Mutational analysis of a nanobody designed against 1-deoxy-D-xylulose-5-phosphate synthase

The starting design was a 120-residue nanobody (VHH) that sat across several strands and adjoining loops of its target, using all three CDRs and part of its framework. The target was bacterial 1-deoxy-D-xylulose-5-phosphate synthase, possibly a single domain of it. All structures and effects on binding were judged from computational predictions, and none was measured.

Target sequence: MNARRTRIMYIEDKSGGLNGPARIGRVTISQSGQSVHYQERTFQRLGGGGGGLKSNYFDVATGEEYWISGPRKDGADRLYPSSTMPIEVDTDVRDEYWREIRGLPVPQ

Starting design: QWQLVESGGGLVQAGGSLRLSCTASGFTIILYNMGWYRQTAGNEREWVALITDSGRALYADSVKGRFTISRDNAKNTVYLQMNSLKPEDTAVYYCTAVDTRRRESREIYWGQGTPVTVSS

Predicted starting complex, target first:
């Protein structure tokens, strides 16, 4: 029986700089709301901001910093809009993300 | 050969203190993020603390204000000072190391563990 909350979230790896690889994926949020689980990773909320990059979480195992947020309806999830890097959408959330969050037909 | 060796565990009464040490051999911790996990029987490992190569300390909510992680790069050692100990802190404590130069790596080096028992 699964008592944990799940959500679709925007997940960006900030370990390499201002813009990094980003995904839309399903996460599990702890009851306190301070931890986020994605695949086999656990992220803890950062206190007091990141180390000069826009970051709000860190991977507790590695110390790598992330930006994790609710996905935007307009798809403009990146904090630094000069990046043209694509945002990957995990297969298990693809239909729900496009239909329910973006309000658009699922792309081919 | 790369090793992480923990020490300082033992039996302590609630309200007491212990200091755990973790010494690395076969590599220098200077470019590593170092951490501590703990595990009780029948449960998943629980993250406790992390100290970055630049000295930034991060803690799980359950230990904030009671535990302090620190590093001494000259001695190649990381410490966990555990104060105001509670019976729920009883666990085997594991030291970890992660190379900061390999940003896509999730290769985690683990120590053997040191048991801590906090009696009521």
């Amino acid at each position: 029986m699964n008592a944990r909350r799940t959500r679709i979230m925007y997940i960006e790896d900030k370990s390499g700089g201002l813009n990094g690889p980003a995904r839309i994926g399903r996460v599990t949020i702890s009851q306190s709301g301070q931890s986020v689980h994605y695949q086999e990773r656990t992220f803890q909320r950062l206190g007091g901001g990141g180390g000069g990059l826009k970051s709000n979480y860190f991977d507790v195992a590695t110390g790598e910093e992330y930006w994790i947020s609710g996905p935007r309806k307009d798809g403009a999830d990146r904090l630094y809009p000069s990046s043209t890097m694509p945002i990957e959408v995990d297969t298990d959330v693809r239909d729900e993300y496009w239909r329910e969050i973006r309000g658009l037909p699922v792309p081919q | 050969q790369w090793q992480l060796v923990e020490s300082g565990g033992g039996l302590v009464q609630a309200g007491g203190s212990l200091r755990l040490s973790c010494t690395a051999s076969g590599f220098t911790i200077i470019l590593y993020n170092m951490g501590w996990y703990r595990q009780t029987a029948g449960n998943e490992r629980e993250w406790v603390a992390l100290i970055t190569d630049s000295g930034r300390a991060l803690y799980a909510d359950s230990v904030k204000g009671r535990f302090t992680i620190s590093r001494d790069n000259a001695k190649n050692t990381v410490y966990l000072q555990m104060n105001s100990l509670k019976p729920e802190d009883t666990a085997v404590y594991y030291c970890t190391a992660v190379d900061t130069r390999r940003r896509e790596s999730r290769e985690i080096y683990w120590g053997q563990g040191t048991p801590v028992t906090v009696s009521s």

Residues are numbered sequentially along each chain, without an antibody numbering scheme. The binder's framework residue W47 lay against target Q44, F58 and V60 and hydrogen-bonded to the V60 backbone, while N33 in CDR1 bonded to the backbone of target T62. In CDR2, R56 paired with target E65 and L58 rested on target F58. In CDR3, V98 met target T62, R103 met target S15, and R106 lay among target R41, D59 and T62.

(1) The first design carried R56→S in CDR2 and was predicted to bind worse than the start, which remained the running best. The arginine had formed a salt bridge with target E65 and a hydrogen bond to the backbone of target G47. Serine is uncharged and probably too short to replace either, although the mutant could not be placed reliably enough to check.

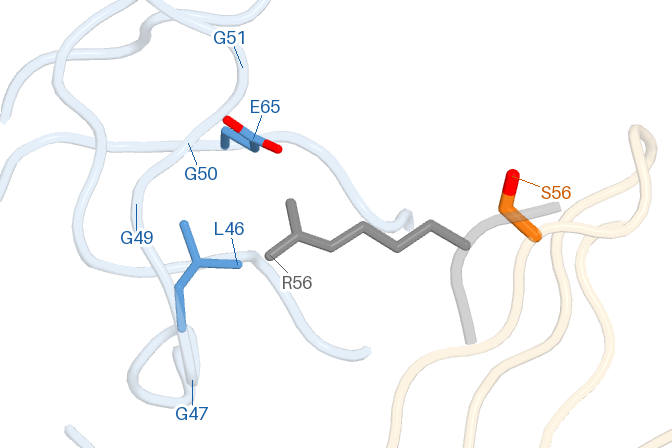
R56→S near target G47 and E65, with the old side chain in gray, the new one in orange and target residues in blue. Here and below, any dashes link polar atoms that lie close in one sampled model; the text counts only contacts that most of the models share.

(2) Combining L50→T and L58→P in CDR2 made predicted affinity far lower. L50 had only grazed the target stretch from V60 to G63, whereas L58 had leaned on target F58. The new binding arrangement was uncertain. Proline may have removed that hydrophobic contact and distorted the backbone, but this design alone could not separate the two mutations.

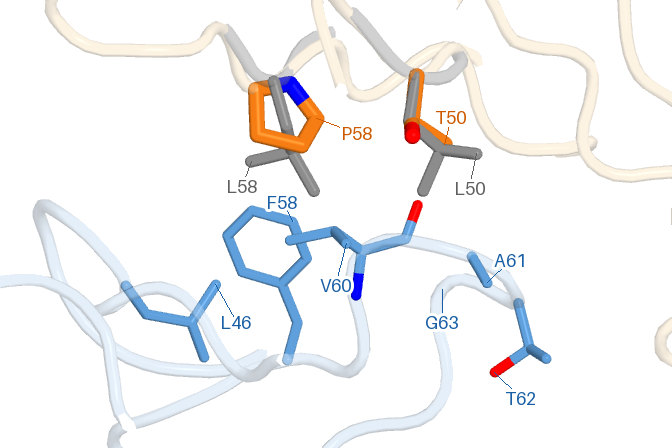
L50→T and L58→P, laid onto the earlier pose beside target F58 and V60 to G63.

(3) With R103→N in CDR3, the nanobody was predicted to bind far worse. R103 had rested against target S15, and the mutant had no dependable placement. Asparagine gives up both reach and positive charge, either of which may have mattered, but the modest starting contact did not explain so large a loss.

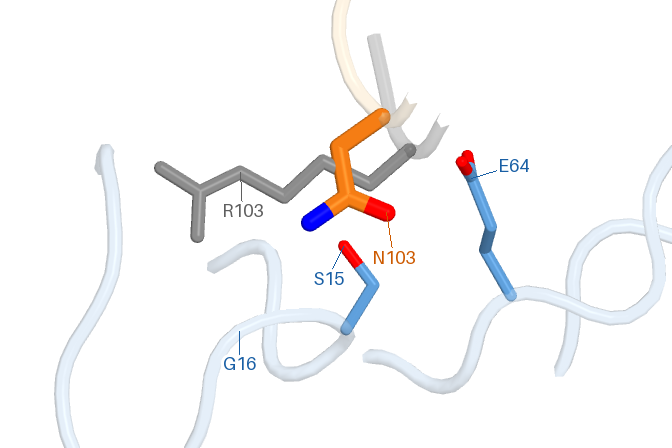
R103→N beside target S15, G16 and E64.

(4) R106→D, also in CDR3, lowered predicted affinity sharply. R106 had lain against target R41 and T62 and formed a salt bridge with target D59, at the price of sitting near the positive charge of R41. Aspartate would remove that repulsion but put a short, negative side chain near D59. This was a plausible cause, though the mutant's pose was unresolved.

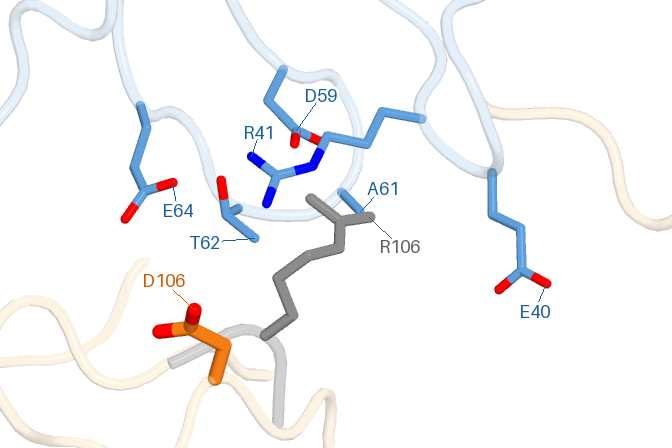
R106→D, laid onto the earlier pose near target E40, R41, D59 and T62.

(5) The design carrying R106→T was predicted to bind far worse than the running best, and its position on the target was uncertain. Threonine is neutral, so charge repulsion could not account for this loss. More likely, it was too short to reach target D59 or to cover target R41 and T62 as arginine had.

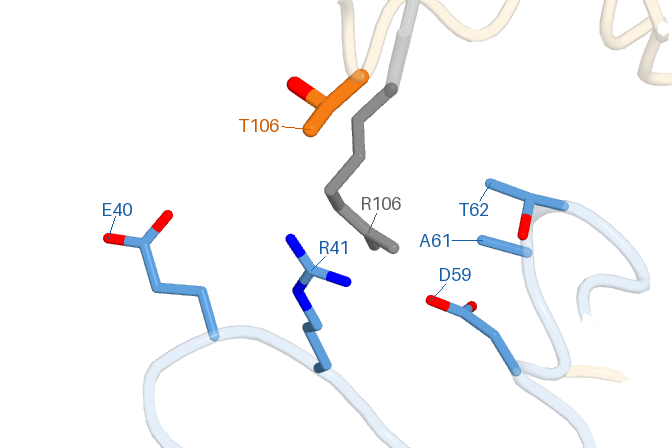
R106→T, superimposed on the earlier pose with target R41, D59 and T62.

(6) For R106→W, predicted affinity was far lower. Tryptophan offers ample surface for packing but cannot keep the salt bridge to target D59, and its broad, rigid double ring may have fitted poorly between target R41 and T62. No trustworthy pose was available to confirm this.

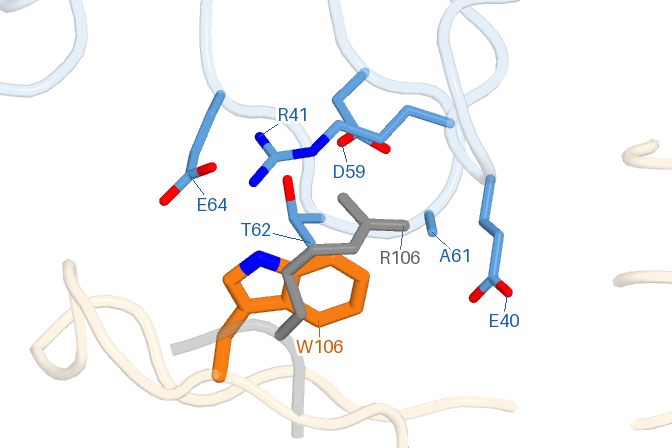
R106→W, laid onto the earlier pose among target R41, D59, A61 and T62.

(7) R106→Y raised predicted affinity, and this design became the running best. The tyrosine lay against target R41 and A61 and hydrogen-bonded to target D59, apparently keeping a partner for the carboxylate while removing the like charge beside R41. Elsewhere, binder N33 gained packing with target T62, binder L50 met target A61, and binder E44 formed a salt bridge with target R4. Binder V98 lost its contact with T62.

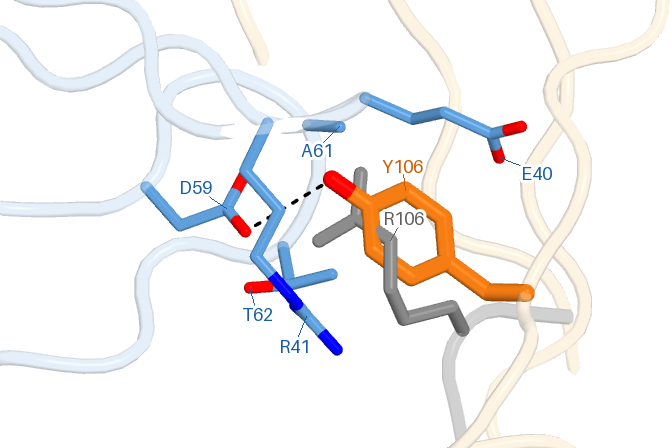
R106→Y among target R41, D59, A61 and T62.

(8) Adding T100→S in CDR3 gave a design predicted to bind better, and it was carried forward with Y106 as the running best. Neither threonine nor serine held a steady contact with the target, so the contacts did not explain the gain. Removing the methyl branch may have helped the loop settle.

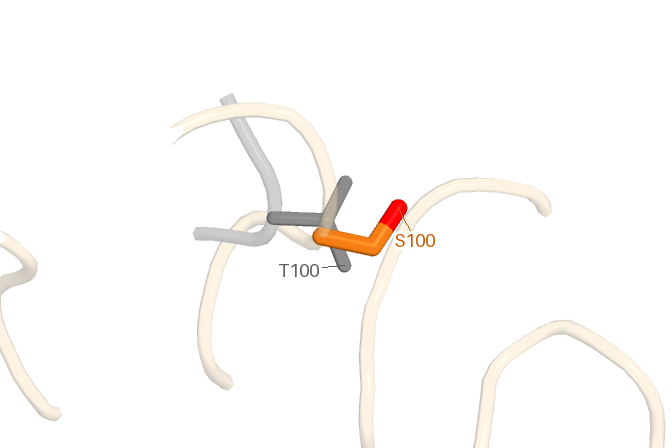
T100→S, with no target residue close enough to be drawn.

(9) L58→I in CDR2 left predicted affinity far below that of the running best. Isoleucine still touched target F58, as leucine had, but a backbone hydrogen bond from neighboring binder Y59 to target Q44 was lost. Branching closer to the main chain may have displaced this segment, which would make even an exchange between isomers costly.

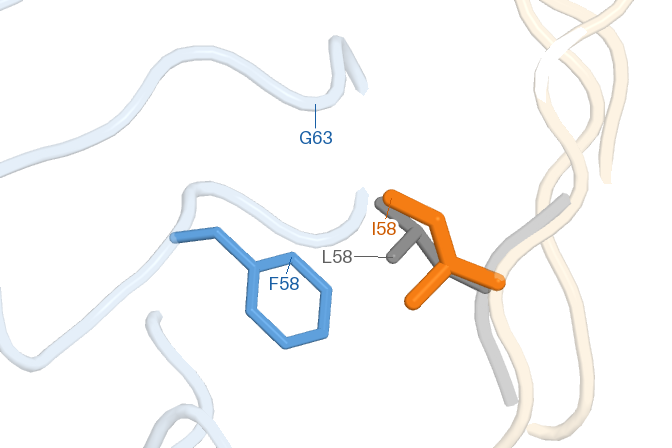
L58→I beside target F58 and G63.

(10) Made alone, L50→T left predicted affinity about the same and was not kept. Leucine's packing against target A61 and T62 gave way to a hydrogen bond to the backbone of target V60, apparently an even trade. This pointed to L58→P as the likelier cause of the loss in design 2, although the background had since changed.

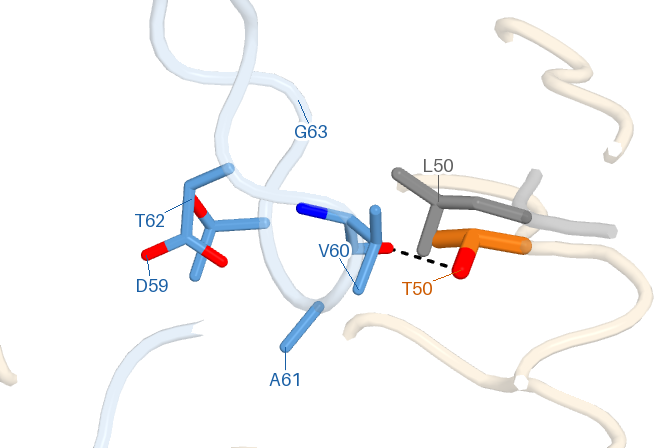
L50→T alongside target V60, A61 and T62.

(11) The Y106→F design was predicted to bind worse. The ring stayed against target R41, A61 and T62, but both the hydrogen bond and the packing with target D59 disappeared. Because phenylalanine lacks only the hydroxyl, the comparison suggested that the link to D59 contributed beyond what the ring provided.

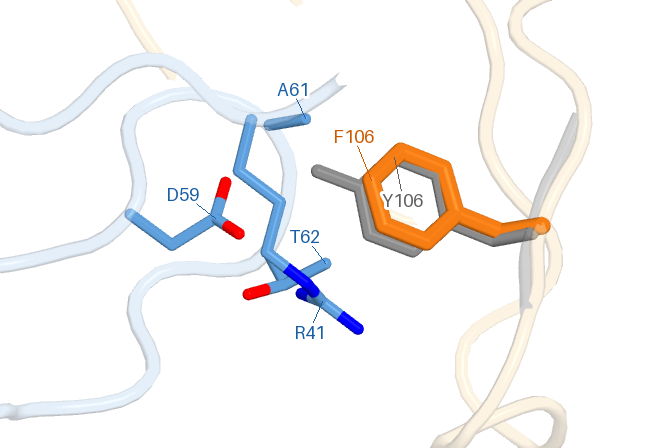
Y106→F with target R41, D59, A61 and T62.

(12) R103→N, now made in the background containing S100 and Y106, caused a large fall in predicted affinity. In the running best, R103 formed salt bridges with target D13 and E64, a hydrogen bond to target S15 and a backbone hydrogen bond to target R41. Asparagine kept no steady contact. The nanobody also shifted, losing the backbone bonds from binder Y59 to target Q44 and from binder E104 to target R41, which suggested that R103 helped anchor the whole pose.

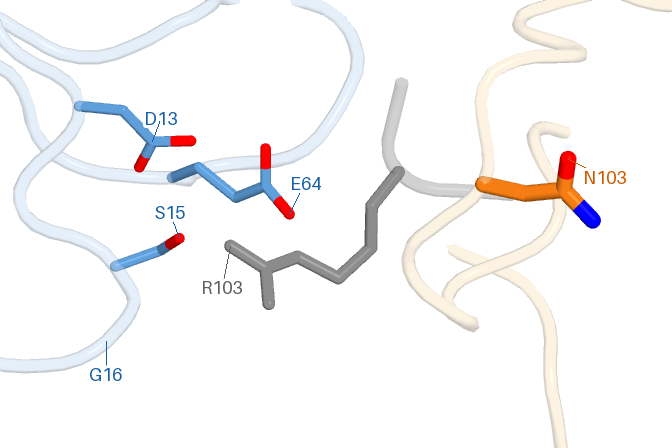
R103→N near target D13, S15 and E64.

(13) Together, R103→L and Y106→R gave a design predicted to bind far worse. L103 lay against target T62 and E64 without arginine's polar bonds, while R106 regained its salt bridge to target D59 and its like-charge neighbor, target R41. Binder L50 lost its packing with target A61 and T62, binder N33 traded packing for a hydrogen bond to the T62 backbone, and binder V98 returned to T62. Both mutations plausibly contributed, in unknown shares.

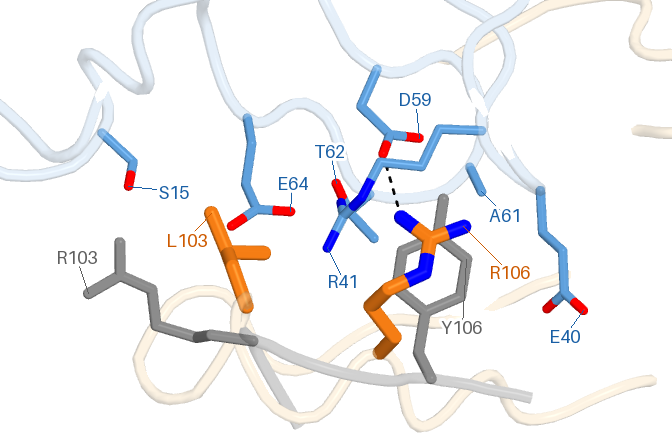
R103→L and Y106→R with target S15, R41, D59, T62 and E64.

(14) After T52→L in CDR2, predicted affinity was much lower. The threonine had made only glancing contact with target T62 and G63, and the mutant could not be positioned with confidence. A larger side chain may have crowded this turn of the target, since light contact need not mean there is room to fill.

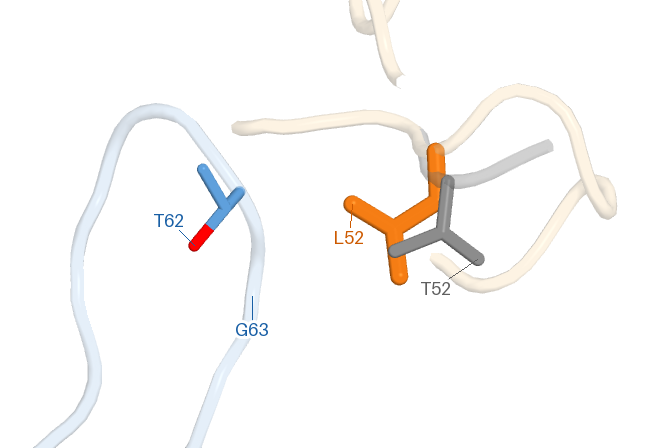
T52→L next to target T62 and G63.

(15) Y106→T reduced predicted affinity by a wide margin. Threonine hydrogen-bonded to target R41, and binder N33 gained a bond to the backbone of target T62. These additions apparently could not make up for tyrosine's bond to target D59 and its broad contact across R41, D59, A61 and T62.

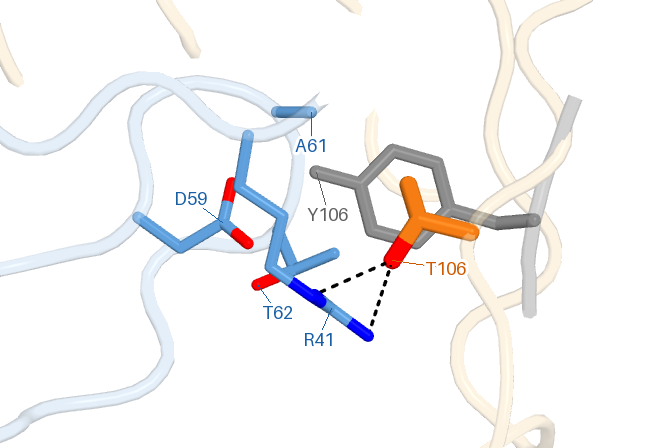
Y106→T facing target R41, D59, A61 and T62.

(16) With Y106→V, the design was predicted to bind far worse. Valine touched only target T62, leaving target R41, D59 and A61 without the contacts that tyrosine had supplied. Its resemblance to threonine in both size and outcome suggested that a short side chain was inadequate here, whether polar or hydrophobic.

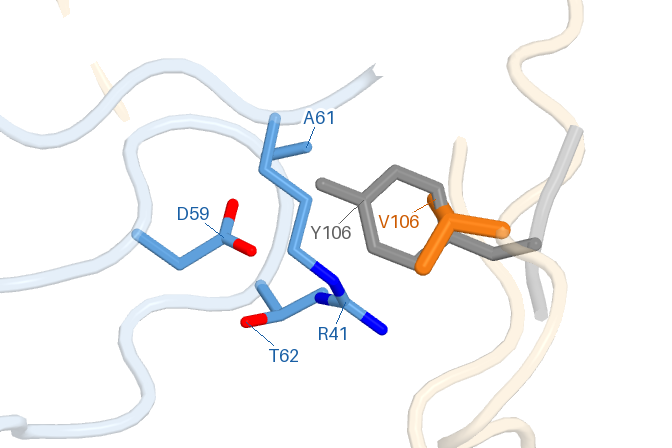
Y106→V near target R41, D59, A61 and T62.

(17) Y106→K gave lower predicted affinity than the running best. Lysine kept contact with target T62, but it brought positive charge close to target R41 and formed no salt bridge with target D59. Its greater length may explain why it cost less than threonine or valine, although the contacts did not show this.

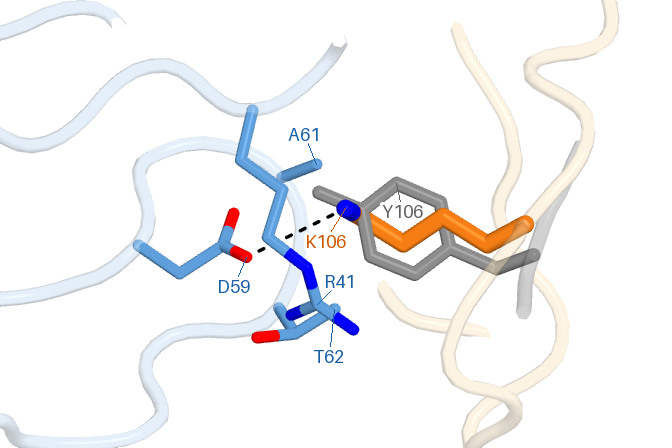
Y106→K beside target R41, D59, A61 and T62.

(18) The paired CDR3 mutations E104→P and S105→D produced higher predicted affinity, and both entered the running best. P104 kept the backbone hydrogen bond to target R41, which position 105 only brushed before and after. Binder R103 gained packing against target E64 and lost its own backbone bond to R41. Proline may have stiffened the loop, and aspartate may have complemented the charge of R41, but neither mutation was made alone.

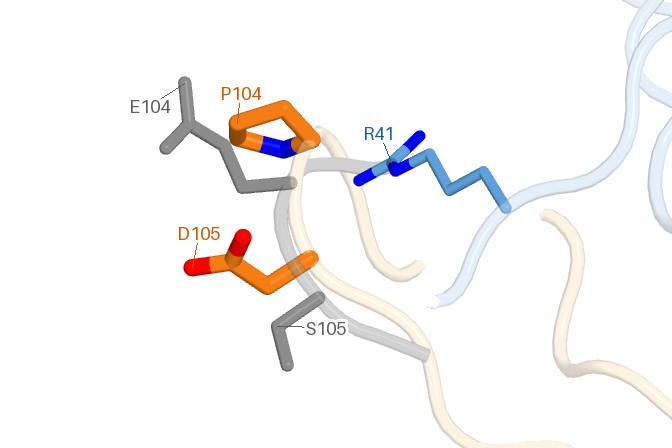
E104→P and S105→D beside target R41.

(19) D105→T left predicted affinity essentially unchanged, so the running best retained D105. Both side chains merely skirted target R41. A negative charge therefore seemed unnecessary at this position, which hinted, without proving it, that proline mattered more in design 18.

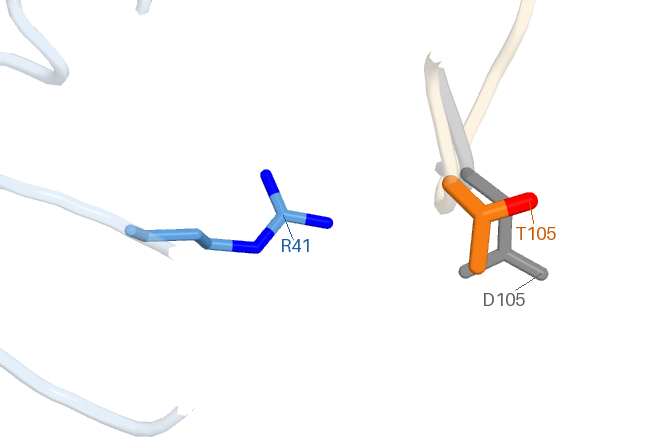
D105→T next to target R41.

The best design overall was design 18, carrying T100→S, E104→P, S105→D and R106→Y, all in CDR3. It was predicted to bind far better than the start, with moderate confidence in the modelled interface.

Final design: QWQLVESGGGLVQAGGSLRLSCTASGFTIILYNMGWYRQTAGNEREWVALITDSGRALYADSVKGRFTISRDNAKNTVYLQMNSLKPEDTAVYYCTAVDSRRRPDYEIYWGQGTPVTVSS

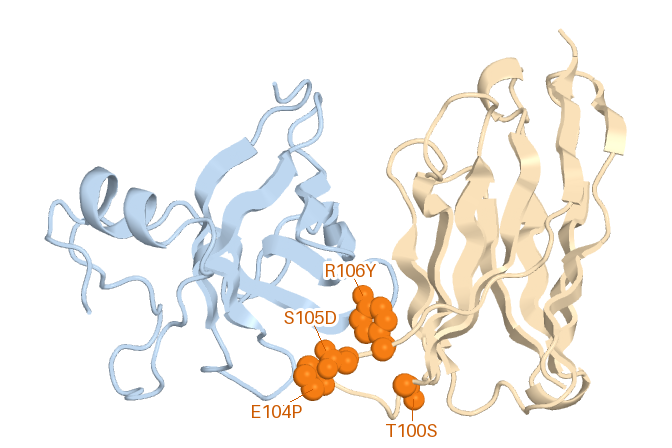
The final complex, with the target in pale blue, the binder in pale orange and the side chains that differ from the start as orange spheres.

Taken together, the predictions favored a binder that covered the target segment from F58 to E65 and anchored itself through CDR3 positions 103 and 106. Position 103 was best served by arginine, long and positive enough to engage target D13, S15 and E64. Position 106 was best served by tyrosine, with a neutral ring against target R41, A61 and T62 and a hydroxyl for D59. Short, acidic or very bulky residues there fared worst, and phenylalanine, lysine and arginine also fell short. Around these anchors, S100 and the P104 and D105 pair were favored, possibly through loop shape, with threonine about as acceptable at 105.

In CDR2, the predictions favored arginine at 56 opposite target E65 and leucine at 58 against target F58, with the backbone bond from binder Y59 to target Q44 intact. Position 50 accepted leucine or threonine. Binder N33, W47 and I108 completed the interface but were never varied. The changes to avoid, by these predictions, were shortening and neutralizing R56 or R103, adding bulk at 52, and placing isoleucine or probably proline at 58.